# Exploring side chains in a minibinder against a Chloroflexota lactamase

Target, a lactamase from Chloroflexota: MQITWYGHSCFRLRSRKGIVITDPYGEGIGYDLPRLRADIVTISHDQPDHANVKAIKGKPKIINGPGEYEIKGIFVIGIPTFRDFRKGEPGEHNIVYVFDVDGVTVCHLGDLRRVPTQAQVEELSDVDVLLIPVGADTTIGAAKASEVISLLEPKIVIPMHYRTKALKGLKLEPVDPFLKEMGTKDLDAEDTLKLTKGGLPSETQVVIMNYVG

Starting design, a 70-residue minibinder: MLTTEQVLAKVKKYANTFGALLSSDGKLYYLYDGGNAYIYNAVEKKLYYYPVKSDKEAQAYYKKVRKALD

This is the structural model for those sequences.
């Protein structure tokens, strides 16, 4: 499988048979999203008007809620993270997506705001690649992201939803505090990450992606 | 133990919820029910059945059957 980052929380997950695009952003956030083709689009937020589905070619299946799906051999589970009732009002919904892409399990945490409960960690066990927000503000920041990683023990961690030179209009932290929390230094950024189930590292590895576009 | 007709009816009713899946190509019907993974292969017209402890374990059988169908 192959992973490409288009900035913010937008990734392309490419299998032998199909293509997933996660959280395609609209105009105005600073990135220039190319016209991409997909079979599946996932949306972690319950705001379809901010999901730039019109930019995506190929008549994709739009997944914007909890459930279990299989399209072209790609398995997708949507898991809501704000189902817990709070006194007064339910919280804002965020959907965590778990993908099986050519035997590689990819987890996209969306705009995760809290460290998962033990029950949620058990539900998310066996994650190979973790796409995790680290920019704070509307999501977890570096310290909580490090805690999530220690609970899930993924093989590969890719930070997302953080400040870059392209980002406009959002007050997110840069990736540097997260790299410090993880004890990582002098990483070369990847343009495209090519993975097989058998080629995964034995210990958690942080991978920094260049955004495309 | 559910019959083929019962599995198909439940999958059609509950698809895209937890424990029930109809593949996008219409070839596989998946149901986690009563401690069993039910997988109907519409090409072969054959129901497979596996005792399981959870939906996650049941999904592993689905993935194995899906891979073999390819």
């Amino acid at each position: 499988m192959q992973i490409t980052w288009y900035g913010h929380s937008c990734f392309r997950l490419r299998s032998r048979k199909g293509i997933v695009i996660t959280d395609p952003y609209g105009e105005g956030i600073g990135y220039d999203l190319p016209r991409l083709r997909a079979d599946i689009v996932t949306i972690s937020h319950d705001q379809p008007d901010h999901a730039n589905v019109k930019a995506i070619k190929g008549k994709p299946k739009i997944i914007n809620g909890p459930g279990e799906y299989e399209i072209k051999g790609i398995f997708v589970i949507g898991i809501p993270t704000f189902r817990d009732f709070r006194k007064g009002e339910p919280g804002e919904h965020n959907i965590v997506y778990v993908f099986d892409v050519d035997g590689v399990t990819v987890c996209h945490l969306g705009d995760l705001r809290r460290v998962p409960t033990q029950a949620q960690v058990e539900e998310l066990s066996d994650v190979d690649v973790l796409l995790i927000p680290v920019g704070a503000d509307t999501t977890i920041g570096a310290a909580k992201a490090s805690e999530v990683i220690s609970l899930l023990e993924p093989k590969i961690v890719i930070p997302m939803h953080y400040r870059t030179k392209a980002l406009k209009g959002l007050k997110l932290e840069p990736v540097d505090p997260f790299l410090k929390e993880m004890g990582t230094k002098d990483l070369d950024a990847e343009d495209t990450l090519k993975l097989t189930k058998g080629g995964l590292p034995s210990e958690t590895q942080v991978v920094i992606m260049n955004y495309v576009g | 133990m559910l019959t083929t007709e019962q599995v198909l009816a439940k999958v059609k009713k509950y698809a895209n919820t937890f424990g029930a899946l109809l593949s996008s190509d219409g070839k596989l019907y998946y149901l986690y029910d009563g401690g069993n993974a039910y997988i109907y292969n519409a090409v072969e017209k054959k129901l497979y059945y596996y005792p399981v402890k959870s939906d996650k374990e049941a999904q592993a059988y689905y993935k194995k059957v899906r891979k073999a169908l390819d």

The site centers on the target's strand from Gly67 to Ile71, which carries acidic Glu68 and Glu70. Nearby lie Phe75, Ile77, Asp100 and the stretch from Glu122 to Asp126. All structures and binding effects here come from computation, not measurement.

## 1. Position 55

Asp55, in the binder's second helix, sits near the like-charged target Glu68. What does asparagine in its place do?

Result: The variant scores above the start and becomes the best design so far. Asn55 hydrogen-bonds to Glu68, although binder Lys56 loses its salt bridge to target Asp126. Trading charge repulsion for a hydrogen bond probably explains the gain.

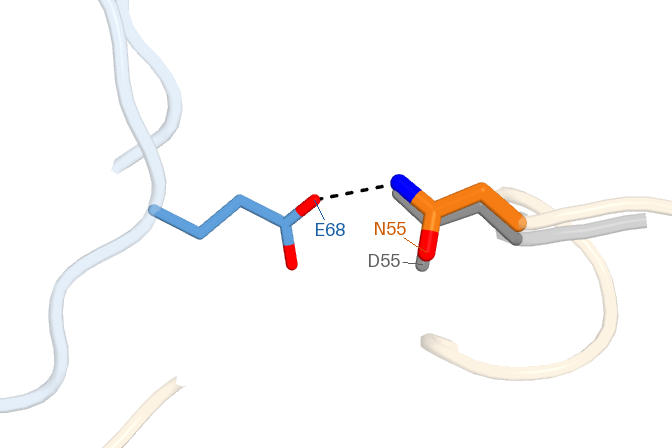
Asparagine in place of Asp55 near target Glu68, with the old side chain gray, the new one orange and target residues blue. In every panel, a dashed line is a polar contact in that particular model; the text follows the consensus of the predictions, so the two can differ.

## 2. Positions 12 and 30

Binder Lys12, in the first helix, has no lasting target contact, while Tyr30, in the second strand, grazes target Glu68. What happens with arginine in place of Lys12 and lysine in place of Tyr30?

Result: The pair ranks higher, and both replacements are carried forward. Arg12 stays clear of the target, while Lys30 forms a salt bridge with Glu68. That bridge is a plausible cause, but neither replacement is tested alone.

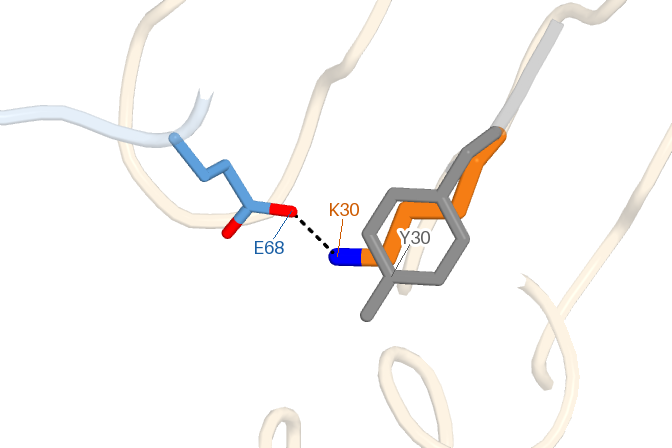
Lysine in place of Tyr30, with target Glu68.

## 3. Position 21

Leu21, in the binder's first strand, rests against target Glu68, Tyr69, Glu70 and Phe75. How does phenylalanine fare there?

Result: The ranking is essentially unchanged, so Leu21 stays. Phe21 touches the same residues, while nearby contacts are both gained and lost. This surface seems to accept either hydrophobic side chain.

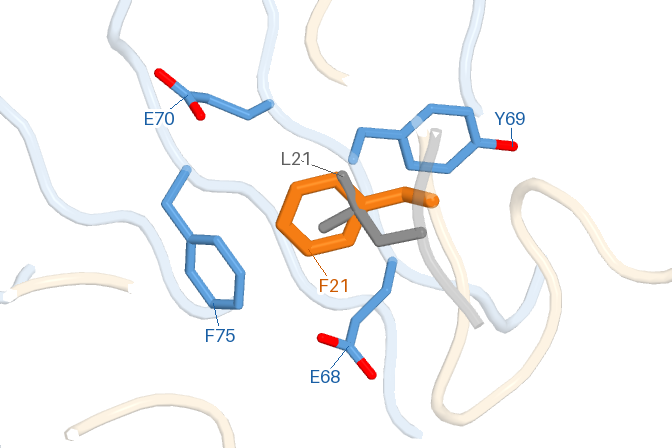
Phenylalanine in place of Leu21, with target Glu68, Tyr69, Glu70 and Phe75.

## 4. Positions 23 and 66

Binder Ser23, in a loop, brushes target Glu70, and Arg66, in the second helix, packs against it and forms a salt bridge. What follows from valine in place of Ser23 and glutamine in place of Arg66?

Result: The variant scores far below the best design so far and is dropped. Its position on the target cannot be predicted reliably. Removing the charge opposite Glu70 may be responsible, but valine could also contribute.

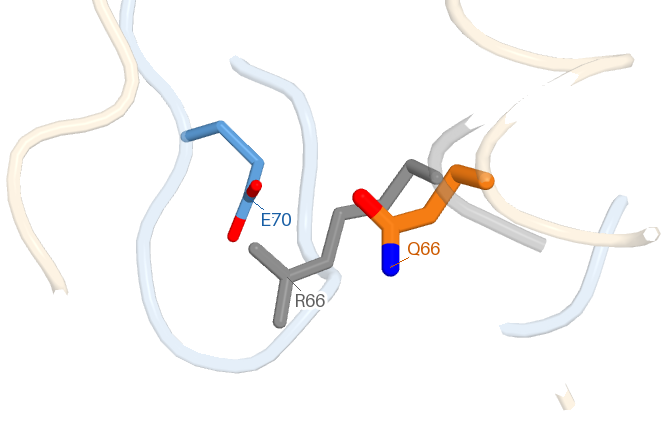
Glutamine in place of Arg66 near target Glu70, with the variant superimposed on the earlier design's pose.

## 5. Position 63

Lys63, in the binder's second helix, lies against target Phe75 and forms a salt bridge with Asp100. What is the effect of alanine here?

Result: Alanine is predicted to weaken binding greatly, and Lys63 stays. Ala63 hardly reaches Asp100, and binder Gln59 loses its hydrogen bond to Glu68. Lysine apparently serves twice, packing with its carbon chain and pairing charges with its tip.

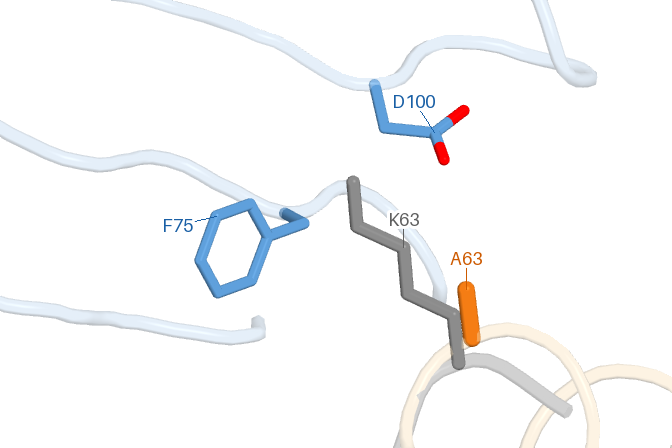
Alanine in place of Lys63, with target Phe75 and Asp100.

## 6. Positions 18 and 24

In the binder's loops, Phe18 contacts target Pro66, Gly67, Ile77 and Ile79, while Ser24 hydrogen-bonds to the Glu70 backbone and touches Ile71. What does isoleucine at both positions do?

Result: The variant scores about level, and neither replacement is kept. Ile18 retains only the Ile79 contact. Ile24 preserves the backbone-to-backbone bond and Ile71 packing but loses serine's additional bond to Glu70. A new hydrogen bond from binder Asn16 to target Tyr69 may offset these losses.

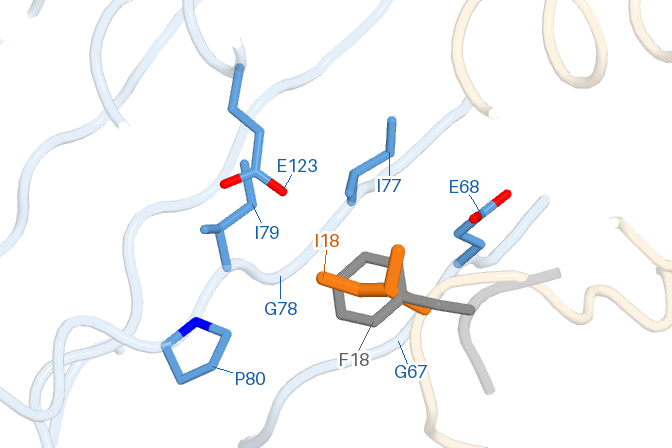
Isoleucine in place of Phe18, with target residues including Gly67, Ile77 and Ile79.

## 7. Position 59

Gln59, in the binder's second helix, hydrogen-bonds to target Glu68 and leans on Phe75. How does glutamate in its place compare?

Result: It underperforms badly in silico and is discarded. Glu59 still touches Phe75, but the bond to Glu68 disappears. The two side chains are similar in shape, so negative charge beside Glu68 is the likely problem.

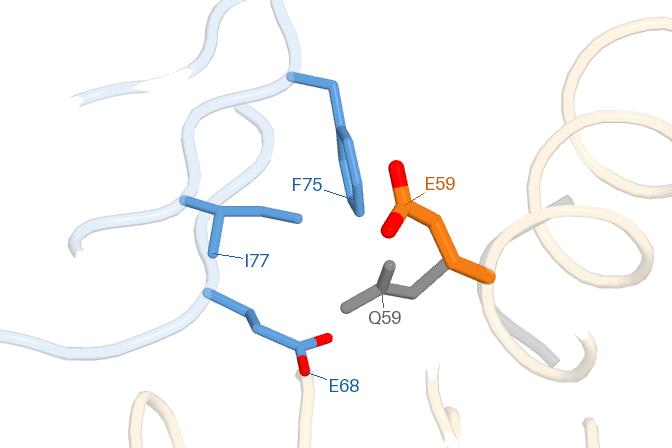
Glutamate in place of Gln59, with target Glu68, Phe75 and Ile77.

## 8. Position 56

From the same binder helix, Lys56 hydrogen-bonds to target Ser125 and to the backbones of Glu122 and Ser125. What happens with phenylalanine in its place?

Result: The variant ranks far lower, so Lys56 remains. Phe56 packs against target Ile77, Ile79, Val98 and Glu123 through Ser125, but lysine's hydrogen bonds vanish, as does the one from binder Gln59 to Glu68. Broad packing seems a poor substitute for these polar links.

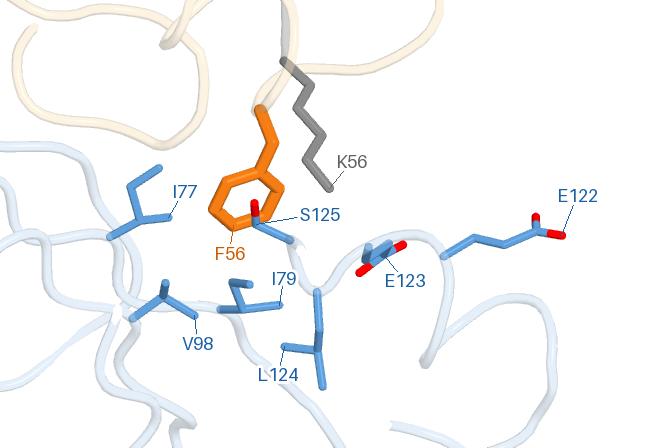
Phenylalanine in place of Lys56, with target Ile77, Ile79, Val98 and Glu122 through Ser125.

## 9. Position 16

Binder loop residue Asn16 makes a backbone-to-backbone hydrogen bond with target Glu68 and touches Tyr69. How does phenylalanine do here?

Result: It scores below the best design so far and is not kept. Phe16 still meets Tyr69, but the backbone bond is lost, along with binder Phe18's contact with Gly67. The ring may shift the loop.

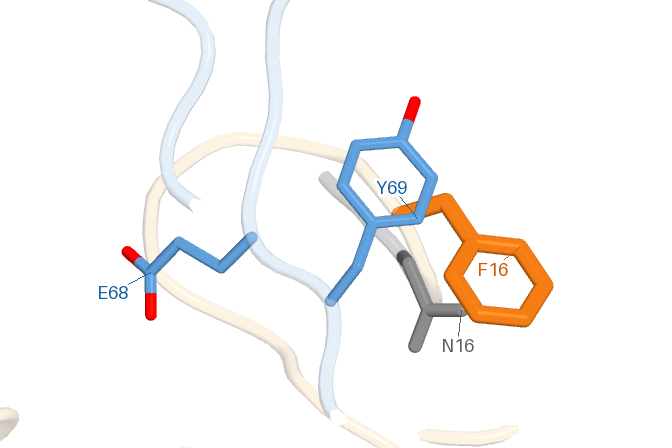
Phenylalanine in place of Asn16, with target Glu68 and Tyr69.

## 10. Position 16

Binder Asn16 still bonds to target Glu68 and touches Tyr69. What about tyrosine, a ring with a hydroxyl group, in its place?

Result: Tyrosine also ranks lower, and Asn16 stays. Tyr16 keeps the Tyr69 contact without the backbone bond, and binder Phe18 slips off target Gly67 and Ile77. Both variants suggest that bulky rings disturb this loop.

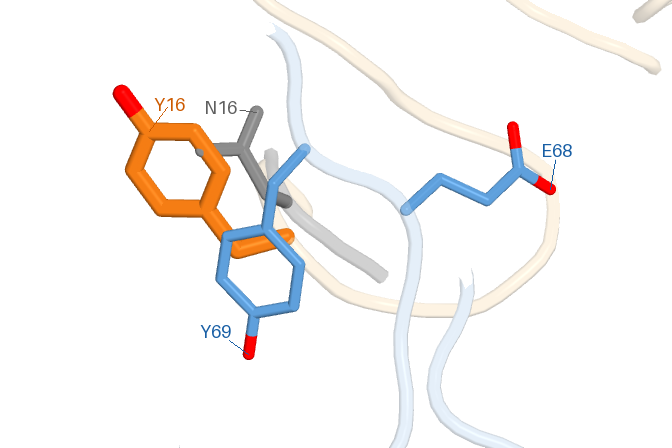
Tyrosine in place of Asn16, with target Glu68 and Tyr69.

## 11. Position 18

Binder Phe18 lies against target Pro66, Gly67, Ile77 and Ile79. What does leucine in its place do?

Result: Leucine is predicted to strengthen binding and joins the best design so far. Leu18 packs against Gly67 and Glu68, while binder Lys56 and Gln59 gain contacts with target Glu123 and Ile77, respectively. Leucine's shape may let the neighboring helix settle closer.

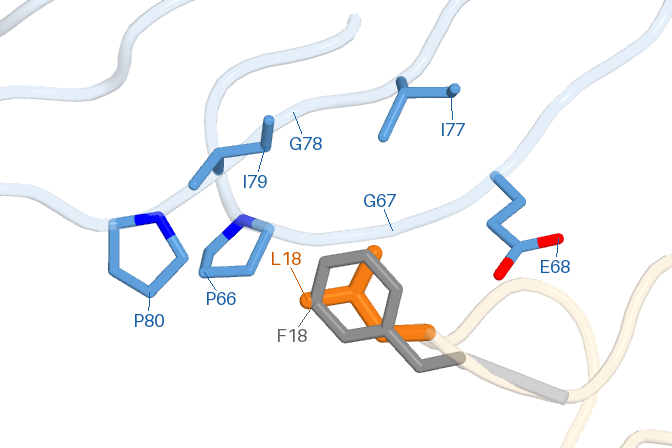
Leucine in place of Phe18, with target residues including Pro66, Gly67, Glu68 and Ile77.

## 12. Position 24

Binder Ser24 hydrogen-bonds to the target's Glu70 backbone and touches Ile71. How does aspartate fare in its place?

Result: The variant outperforms the best design so far in silico and takes over. Asp24 keeps the backbone-to-backbone bond and Ile71 contact, exchanging serine's other bond to Glu70 for one to the target's Lys72 backbone. A carboxylate accepts hydrogen bonds well, which may suit this end of the strand.

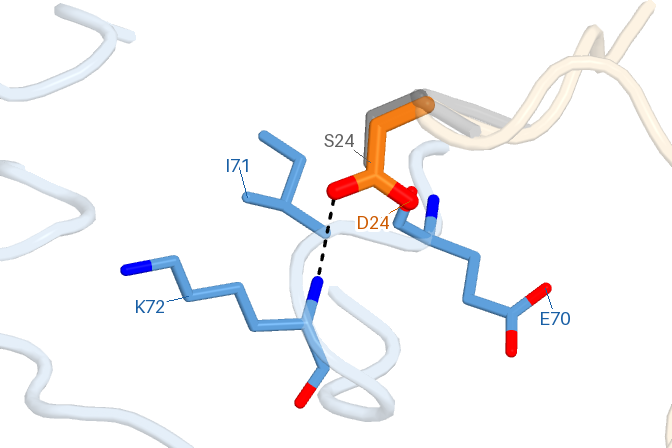
Aspartate in place of Ser24, with target Glu70, Ile71 and Lys72.

## 13. Position 18

In the current design, binder Leu18 touches target Pro66 and Gly67. What is the effect of glutamine here?

Result: The variant ranks lower, leaving Leu18 in place. Gln18 retains only the Pro66 contact. A polar amide probably fits this largely nonpolar patch less well than leucine.

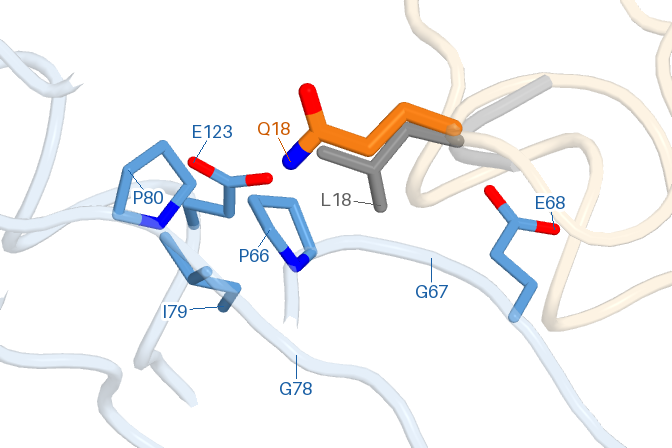
Glutamine in place of Leu18, with target residues including Pro66, Gly67 and Glu68.

## 14. Position 30

Binder Lys30 forms a salt bridge with target Glu68. How does arginine in its place compare?

Result: Arginine scores far below lysine and is dropped. The salt bridge persists, and binder Asp24 even gains packing against target Glu70, so the contacts do not explain the fall. Keeping the charge is evidently not enough.

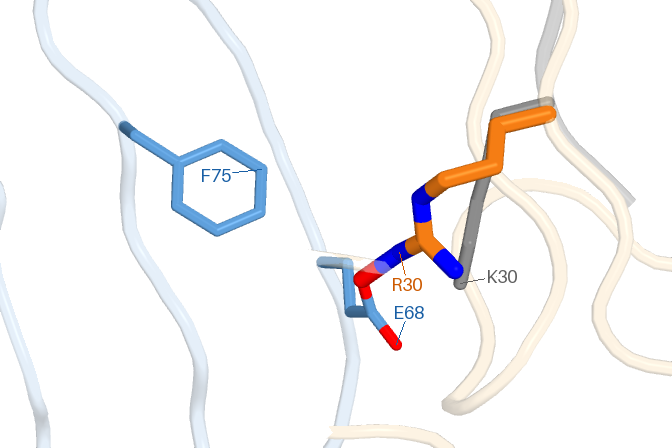
Arginine in place of Lys30, with target Glu68 and Phe75.

## 15. Position 70

The binder's last residue, Asp70, pairs with target Lys17 in the starting design but now has no persistent contact. What does serine in its place do?

Result: The ranking barely moves, and Asp70 stays. Ser70 makes no lasting contact either, suggesting that this tail contributes little.

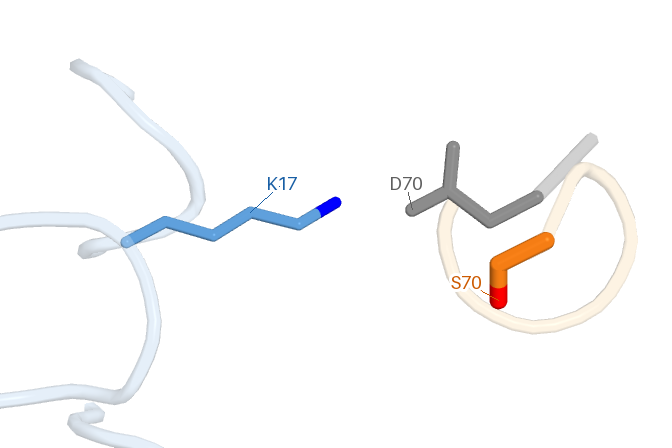
Serine in place of binder Asp70, with target Lys17.

## 16. Position 17

Binder loop residue Thr17 only skims target Gly67 and Glu68. What happens with serine in its place?

Result: The two designs score about the same, so Thr17 remains. Ser17 makes the same faint contacts, and threonine's extra methyl group appears unimportant.

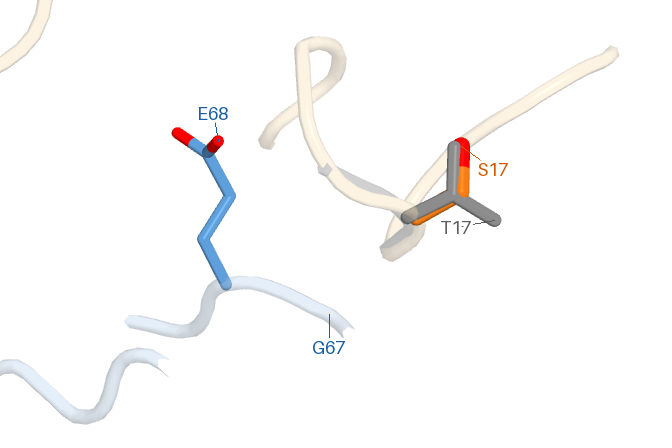
Serine in place of Thr17, with target Gly67 and Glu68.

## 17. Position 59

Binder Gln59 now hydrogen-bonds to target Glu68 and packs against Glu68 and Ile77. How does arginine fare here?

Result: Predicted binding is about unchanged, and Gln59 is retained. Arg59 leaves Glu68, keeps Ile77 and forms a salt bridge with target Glu123, while binder Lys56 pairs with Asp126. These bridges may compensate for the lost bond, whereas glutamate loses it and adds a like charge.

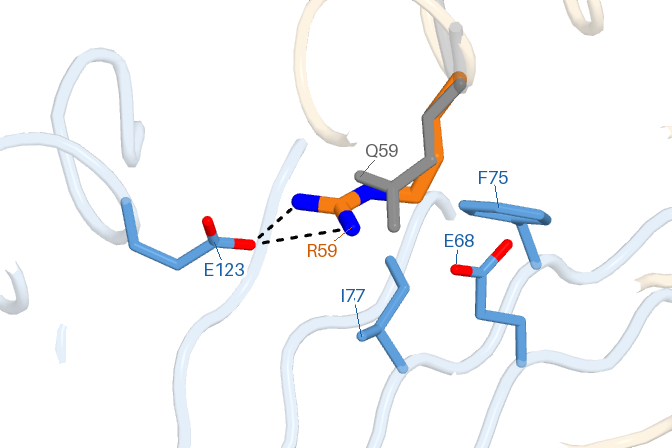
Arginine in place of Gln59, with target Glu68, Phe75, Ile77 and Glu123.

## The final design

The best design overall is variant 12, carrying Arg12, Leu18, Asp24, Lys30 and Asn55. It ranks far above the start, and its interface is predicted with confidence.

Final sequence: MLTTEQVLAKVRKYANTLGALLSDDGKLYKLYDGGNAYIYNAVEKKLYYYPVKSNKEAQAYYKKVRKALD

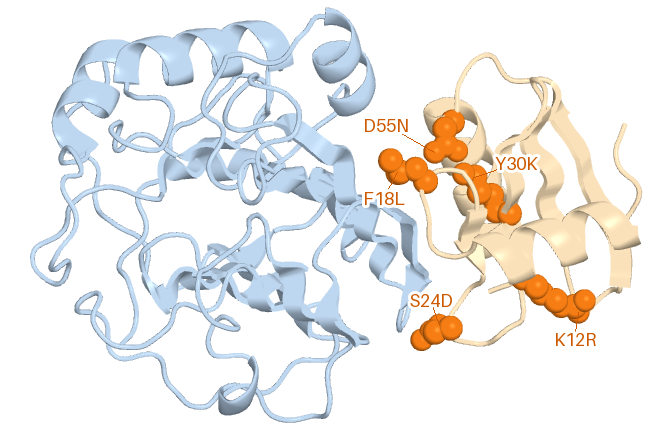
The final complex, with the target pale blue, the binder pale orange and side chains that differ from the start as orange spheres.

## What this target wants from a binder

The predictions favor hydrogen-bond donors and positive charges facing the target's acids. Target Glu68 is held by binder Lys30, Asn55, Gln59 and the Gly19 backbone. Target Glu70 meets binder Tyr62 and Arg66, though neither is tested alone. Binder Lys63 links target Phe75 and Asp100, while binder Lys56 bonds to the backbone around target Ser125.

Along the target strand, the predictions favor asparagine at binder position 16, leucine at 18, leucine or phenylalanine at 21, and aspartate at 24, where it reaches the target's backbone.

They disfavor acids at binder positions 55 and 59, aromatic rings at 16 and 56, glutamine at 18, alanine at 63, and valine at 23 combined with glutamine at 66. At position 30, they strongly prefer lysine to arginine, despite the shared charge.